Interviewer: What is the target, and where does the binder sit?

Designer: It is the [ribosomal protein bS18]-alanine N-acetyltransferase of a Clostridiales bacterium. Our nanobody sits on a site made mostly of strands and loops, with acidic, basic and hydrophobic side chains. All structures and outcomes here are computed, not measured, and real binding may differ.

Interviewer: Both chains are numbered sequentially, without an antibody scheme.

The target is: MIIREWKIADNEVIEALERECFKTPWTREMLDGSFTLNNFAGFIADENGSVAGYIGVIYDEWDGEILNVAVRESERKKGYGKALMQTALDFLKEKGKENVFLEVRRGNIVAQNLYFSLGFTKIGERKKYYENTEDAFVLGKKLR

The starting nanobody is: EVQLVESGGGLVQAGGSLRLSCVASGITISGNLMAWYRQPPGNERDWVATIRFEYIRYADSVKGRFTVSRDNAKNTLYLQMNSLEPEDTATYYCWDISDKIWGQGTLVTVSS

Predicted complex (target, then binder):
């Protein structure tokens, strides 16, 4: 397993993984558009030339946000999710960020447990509305 | 239909003020991570400000001049822009990061 930089050429595979992993996936246009932002970074878990998972972050001058972290279903429980998260956390820490935040669906207990094991704590909730079919927890972690 | 619609852009002289609005429909933005970005002509989209709950952050280039606020009853995000400079000229975008929705943008032109 190698963690490498997410490049625009990866977006075809990542679009497919987004549809596999999320109810409201990023569109191809949005994935490509991330590379026009001055504050986006992404990382890929590469298994022998195959994308096993990915993580995207945005950050401002103070804090970071983990946008999505996903692992291909067939590659789960092999430590890729933790490795991707640790890479993103290390990146944000090297950038001098104070906090990192993320949202996780109330029903996604597996992801919640991973985030708690990495030192995240619940700081709030976002309530379900209209096309948002499930509440989400907002989790945070101090980096310094 | 789920959408964010920005308004309030226009032409203003340096030193002037504008207030941008971002009205959400089909979703609730209360509690969402919301941001303002701007895209100067021929450039990347630059982060301007972020708001979630009471956490509000500004880019150094706009701190003290721009204020973000949210009116949950109107499902609307605002950007009050004061002491505008020609370098503030850009298309301003509202982004609901939580629900992955961008607005269409509103053009702000600051003349010297």

What does I27V, in CDR1, do?

Designer: Predicted binding is essentially unchanged. Isoleucine only grazes target Y130, and valine only grazes target K128, so neither seems to contribute much. The starting design remains the running best.

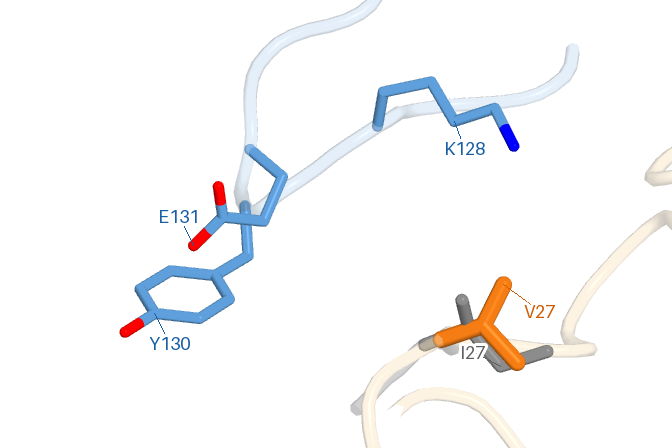
I27V with target K128, Y130 and E131; close-ups show the old side chain in gray, the new in orange and target residues in blue. The close-ups each come from a single predicted structure, whose polar contacts are dashed; the text follows the consensus of the predictions, so the two can differ.

Interviewer: And F53S, in CDR2?

Designer: It makes no appreciable predicted difference and is not kept. Phenylalanine rests against target G124 and V138, while serine finds no stable partner. That packing is apparently dispensable here.

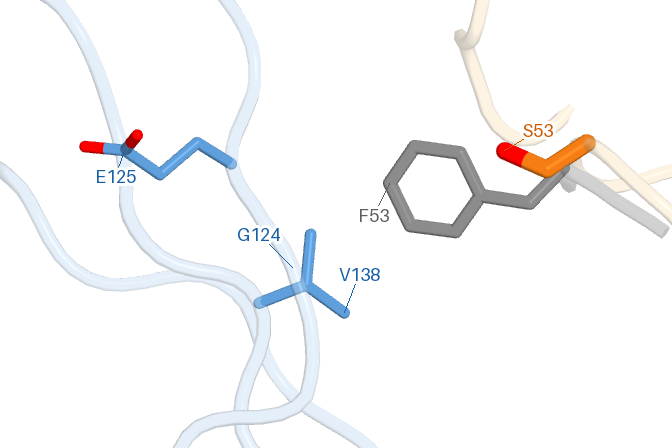
F53S with target G124, E125 and V138.

Interviewer: What about G31D, in CDR1?

Designer: It is predicted to improve binding and joins the running best. Glycine hardly reaches target R126, whereas aspartate lies against it, plausibly helped by their opposite charges. Binder R52 also shifts its packing from target E103 to F101.

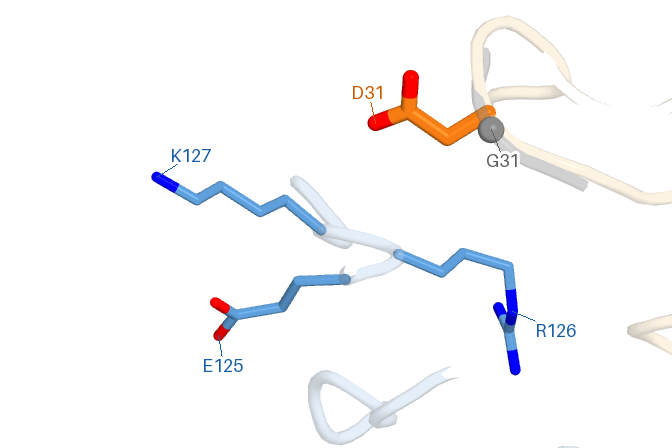
G31D with target E125, R126 and K127.

Interviewer: How does S98V, in CDR3, fare?

Designer: It brings a large predicted loss. Serine hydrogen-bonds to target E103 and leans on target R126. Valine touches target E103 and Y129 but has no hydroxyl to offer the carboxylate. Binder D31 also loses target R126, and binder D99 its salt bridge to target K128, suggesting the disturbance spreads.

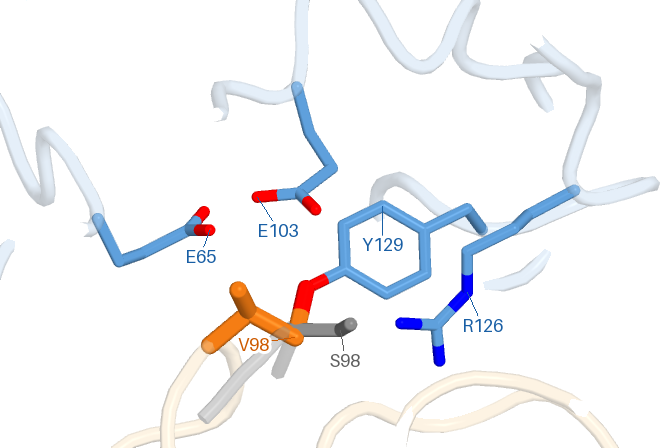
S98V with target E65, E103, R126 and Y129.

Interviewer: And next door, I97L?

Designer: That is predicted to impair binding. Leucine keeps isoleucine's contact with target I58 and adds target L67, but among other shifts, binder W95 loses target I58 and binder R52 loses target F101. The different branching may unsettle the surrounding fit.

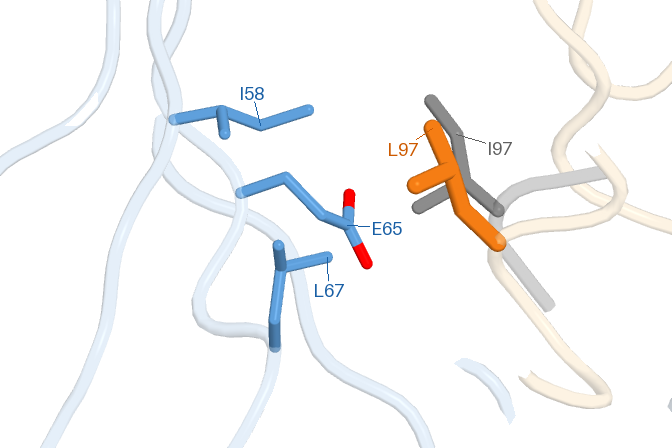
I97L with target I58, E65 and L67.

Interviewer: What happens with Y58G, in CDR2?

Designer: Predicted binding holds level, and the edit is not kept. Tyrosine only brushes target E61 and W62, and glycine still brushes the former, so the ring seems to do little at the interface.

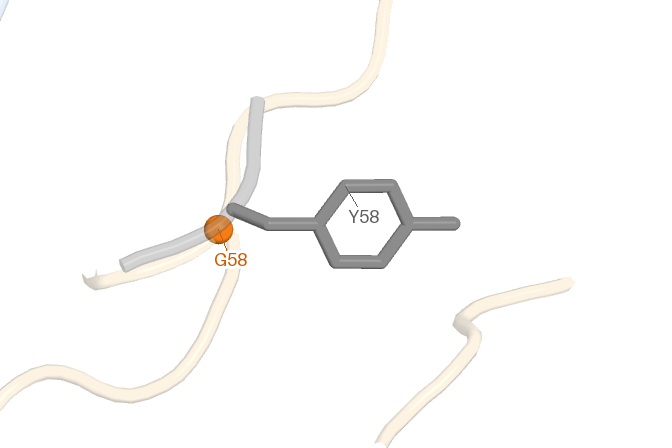
Y58G, with no target residue close enough to be drawn.

Interviewer: Back in CDR3, what about S98L?

Designer: It gives a predicted loss, though a smaller one than valine. Leucine also trades the hydrogen bond for packing against target E103 and Y129, and binder D99 loses its salt bridges to target R126 and K128. Both trials suggest this position suits a small polar side chain.

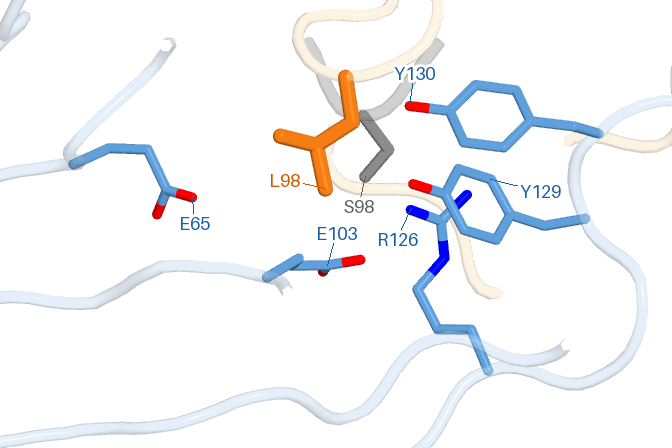
S98L with target E65, E103, R126, Y129 and Y130.

Interviewer: And D99S, in the same loop?

Designer: It is predicted to impair binding sharply. Aspartate pairs with target R126 and K128, while serine manages only a backbone hydrogen bond with target Y129. Binder D31 and S98 also come away from target R126, so the charge probably anchors this whole patch.

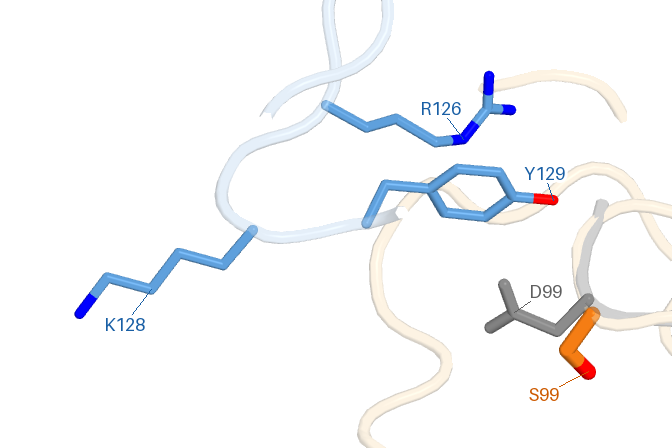
D99S with target R126, K128 and Y129.

Interviewer: What does T50H do in CDR2?

Designer: The result is a predicted loss. Threonine scarcely meets target D60, while histidine presses against it and forms a hydrogen bond. However, the binder's own D60 loses its backbone hydrogen bond with target E61, and binder E44 and R52 lose packing. Accommodating the ring may cost more than its new bond returns.

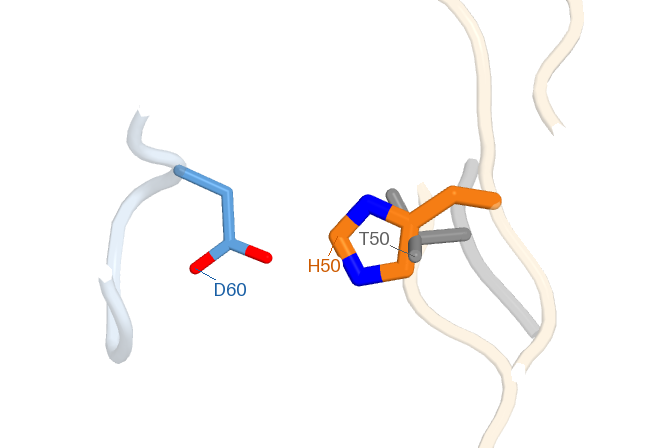
T50H with target D60.

Interviewer: How about D99A, in CDR3?

Designer: It is predicted to impair binding. Alanine gives up both salt bridges and makes no lasting target contact, which again points to the negative charge. The contacts do not explain why it costs less than serine.

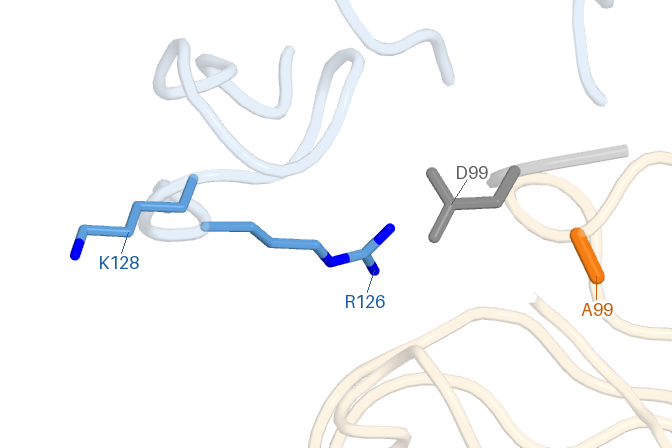
D99A with target R126 and K128.

Interviewer: And its neighbor, K100Y?

Designer: That is a predicted gain, carried forward alongside G31D. Lysine lies against target W26 and hydrogen-bonds to target N68. Tyrosine keeps target W26, adds packing with target M30, and hydrogen-bonds to that methionine's backbone and to target S34. A ring tipped with a hydroxyl seems to suit this hydrophobic patch and its polar rim. Elsewhere, binder D31 gains a hydrogen bond to the backbone of target K127, while binder E44 and R45 lose some contacts.

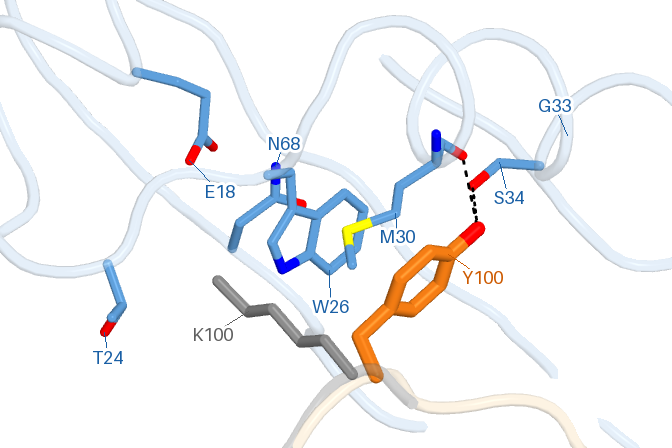
K100Y with target E18, T24, W26, M30, G33, S34 and N68.

Interviewer: What comes of Y58F, in CDR2?

Designer: There is no real predicted change, so tyrosine stays. Its glancing contacts give way to a backbone hydrogen bond with target W62, while binder D31 loses its bond to target K127. Together with the glycine trial, this suggests a tolerant position.

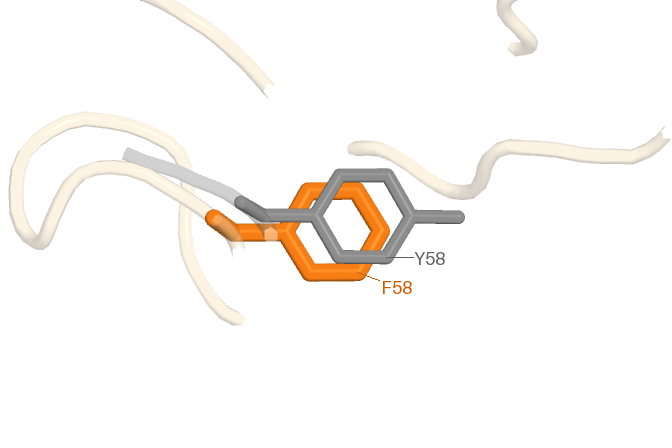
Y58F, with no target residue near enough to be drawn.

Interviewer: And R57Q, beside it?

Designer: The predicted loss is large. Both side chains lie against target W62, but only arginine forms salt bridges with target D63 and E98. Packing alone appears insufficient where the target presents these acids.

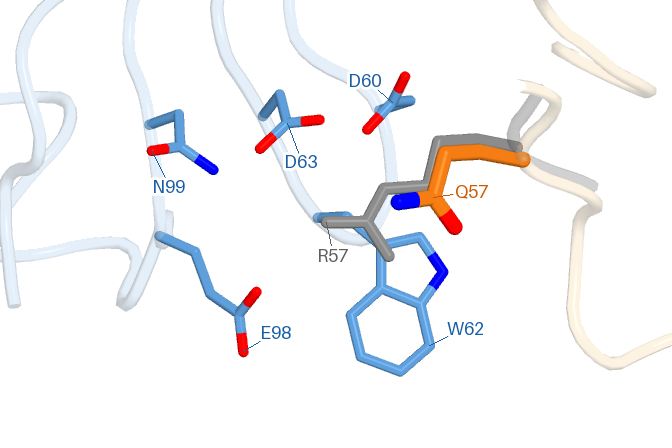
R57Q with target D60, W62, D63, E98 and N99.

Interviewer: What about L33A, in CDR1?

Designer: It is predicted to improve binding and enters the running best. Leucine touches target E65, whereas alanine has no consistent contact, so the benefit is probably indirect. Binder W47 now meets target W62, and binder Y55 rests on target D63 and hydrogen-bonds to target N99. Binder W95 and I97 lose target L37 and I58, respectively. Less bulk may let the nanobody settle differently.

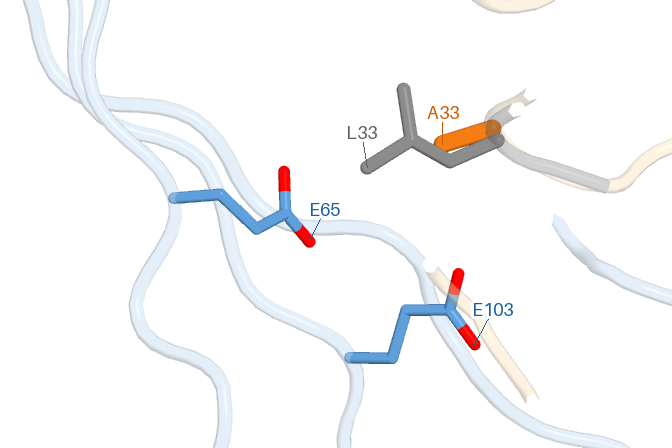
L33A with target E65 and E103.

Interviewer: How does I97D, in CDR3, turn out?

Designer: It is predicted to impair binding severely. In the running best, isoleucine sits against target E65. With aspartate, the nanobody cannot be placed reliably, so there are no new contacts to interpret. Repulsion between the two acids is a plausible cause.

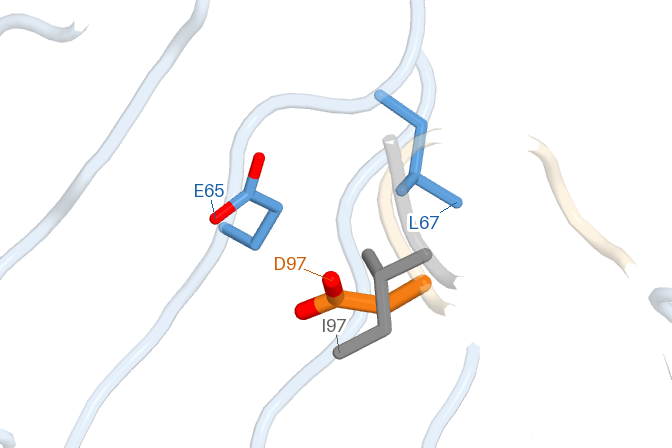
I97D with target E65 and L67.

Interviewer: And A59Y, in CDR2?

Designer: A large predicted loss follows. Alanine just skims target E61, and tyrosine finds no steady partner. Binder W47 loses target W62 and binder Y55 loses target D63, so the bulky ring may disturb its neighbors.

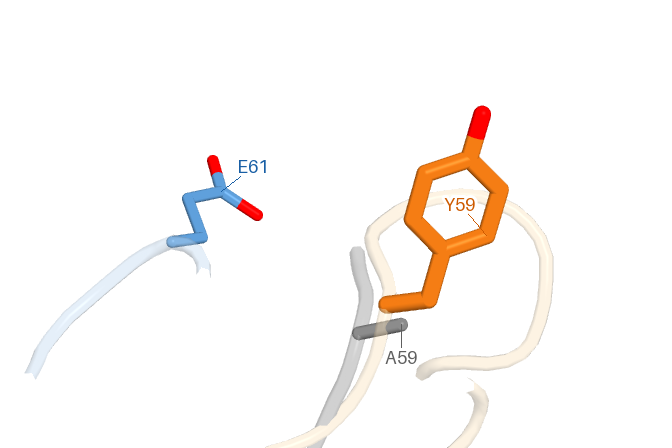
A59Y with target E61.

Interviewer: What does R52K do, also in CDR2?

Designer: It is predicted to impair binding greatly. Lysine retains both the salt bridge to target E65 and the packing with target F101, so its own contacts do not explain the drop. Binder W47 and Y55 again lose target W62 and D63, although binder T50 and W95 gain contacts. Arginine's broad, flat tip may support an arrangement that charge alone cannot.

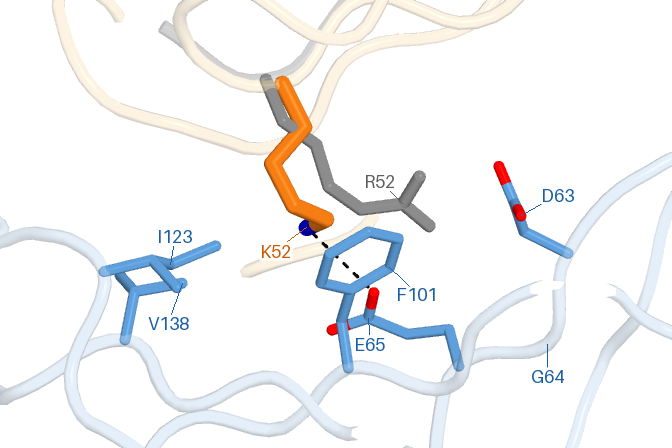
R52K with target D63, G64, E65, F101, I123 and V138.

Interviewer: Which design comes out best overall?

Designer: The one carrying G31D, L33A and K100Y. It shows a large predicted gain over the start, with a confidently modelled interface.

Its sequence is: EVQLVESGGGLVQAGGSLRLSCVASGITISDNAMAWYRQPPGNERDWVATIRFEYIRYADSVKGRFTVSRDNAKNTLYLQMNSLEPEDTATYYCWDISDYIWGQGTLVTVSS

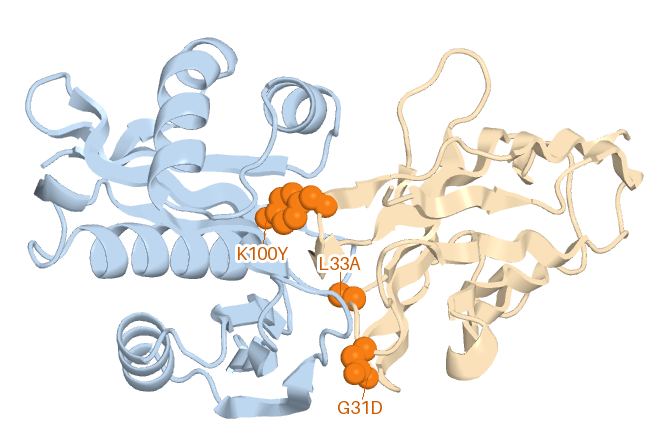
The whole final complex, with the target in pale blue, the binder in pale orange and side chains that differ from the start as orange spheres.

Interviewer: So what does this target want from a binder?

Designer: The predictions favor charges matched patch by patch. Aspartates at binder positions 31 and 99 face the target's basic stretch from R126 to K128. Arginine at binder 57 pairs with target D63 and E98, and arginine at binder 52 with target E65, where lysine is no substitute.

They also favor serine at binder 98 to hydrogen-bond with target E103, isoleucine at binder 97, tyrosine at binder 100 against target W26 and M30, and a small alanine at binder 33. Binder positions 27, 53 and 58 tolerate the edits tried.

On the binder, the predictions argue against neutralizing 57 or 99, placing an acid at 97, putting larger hydrophobic side chains at 98, or adding rings at 50 or 59. A new contact at the edited residue can still come with a predicted loss when its neighbors give up theirs.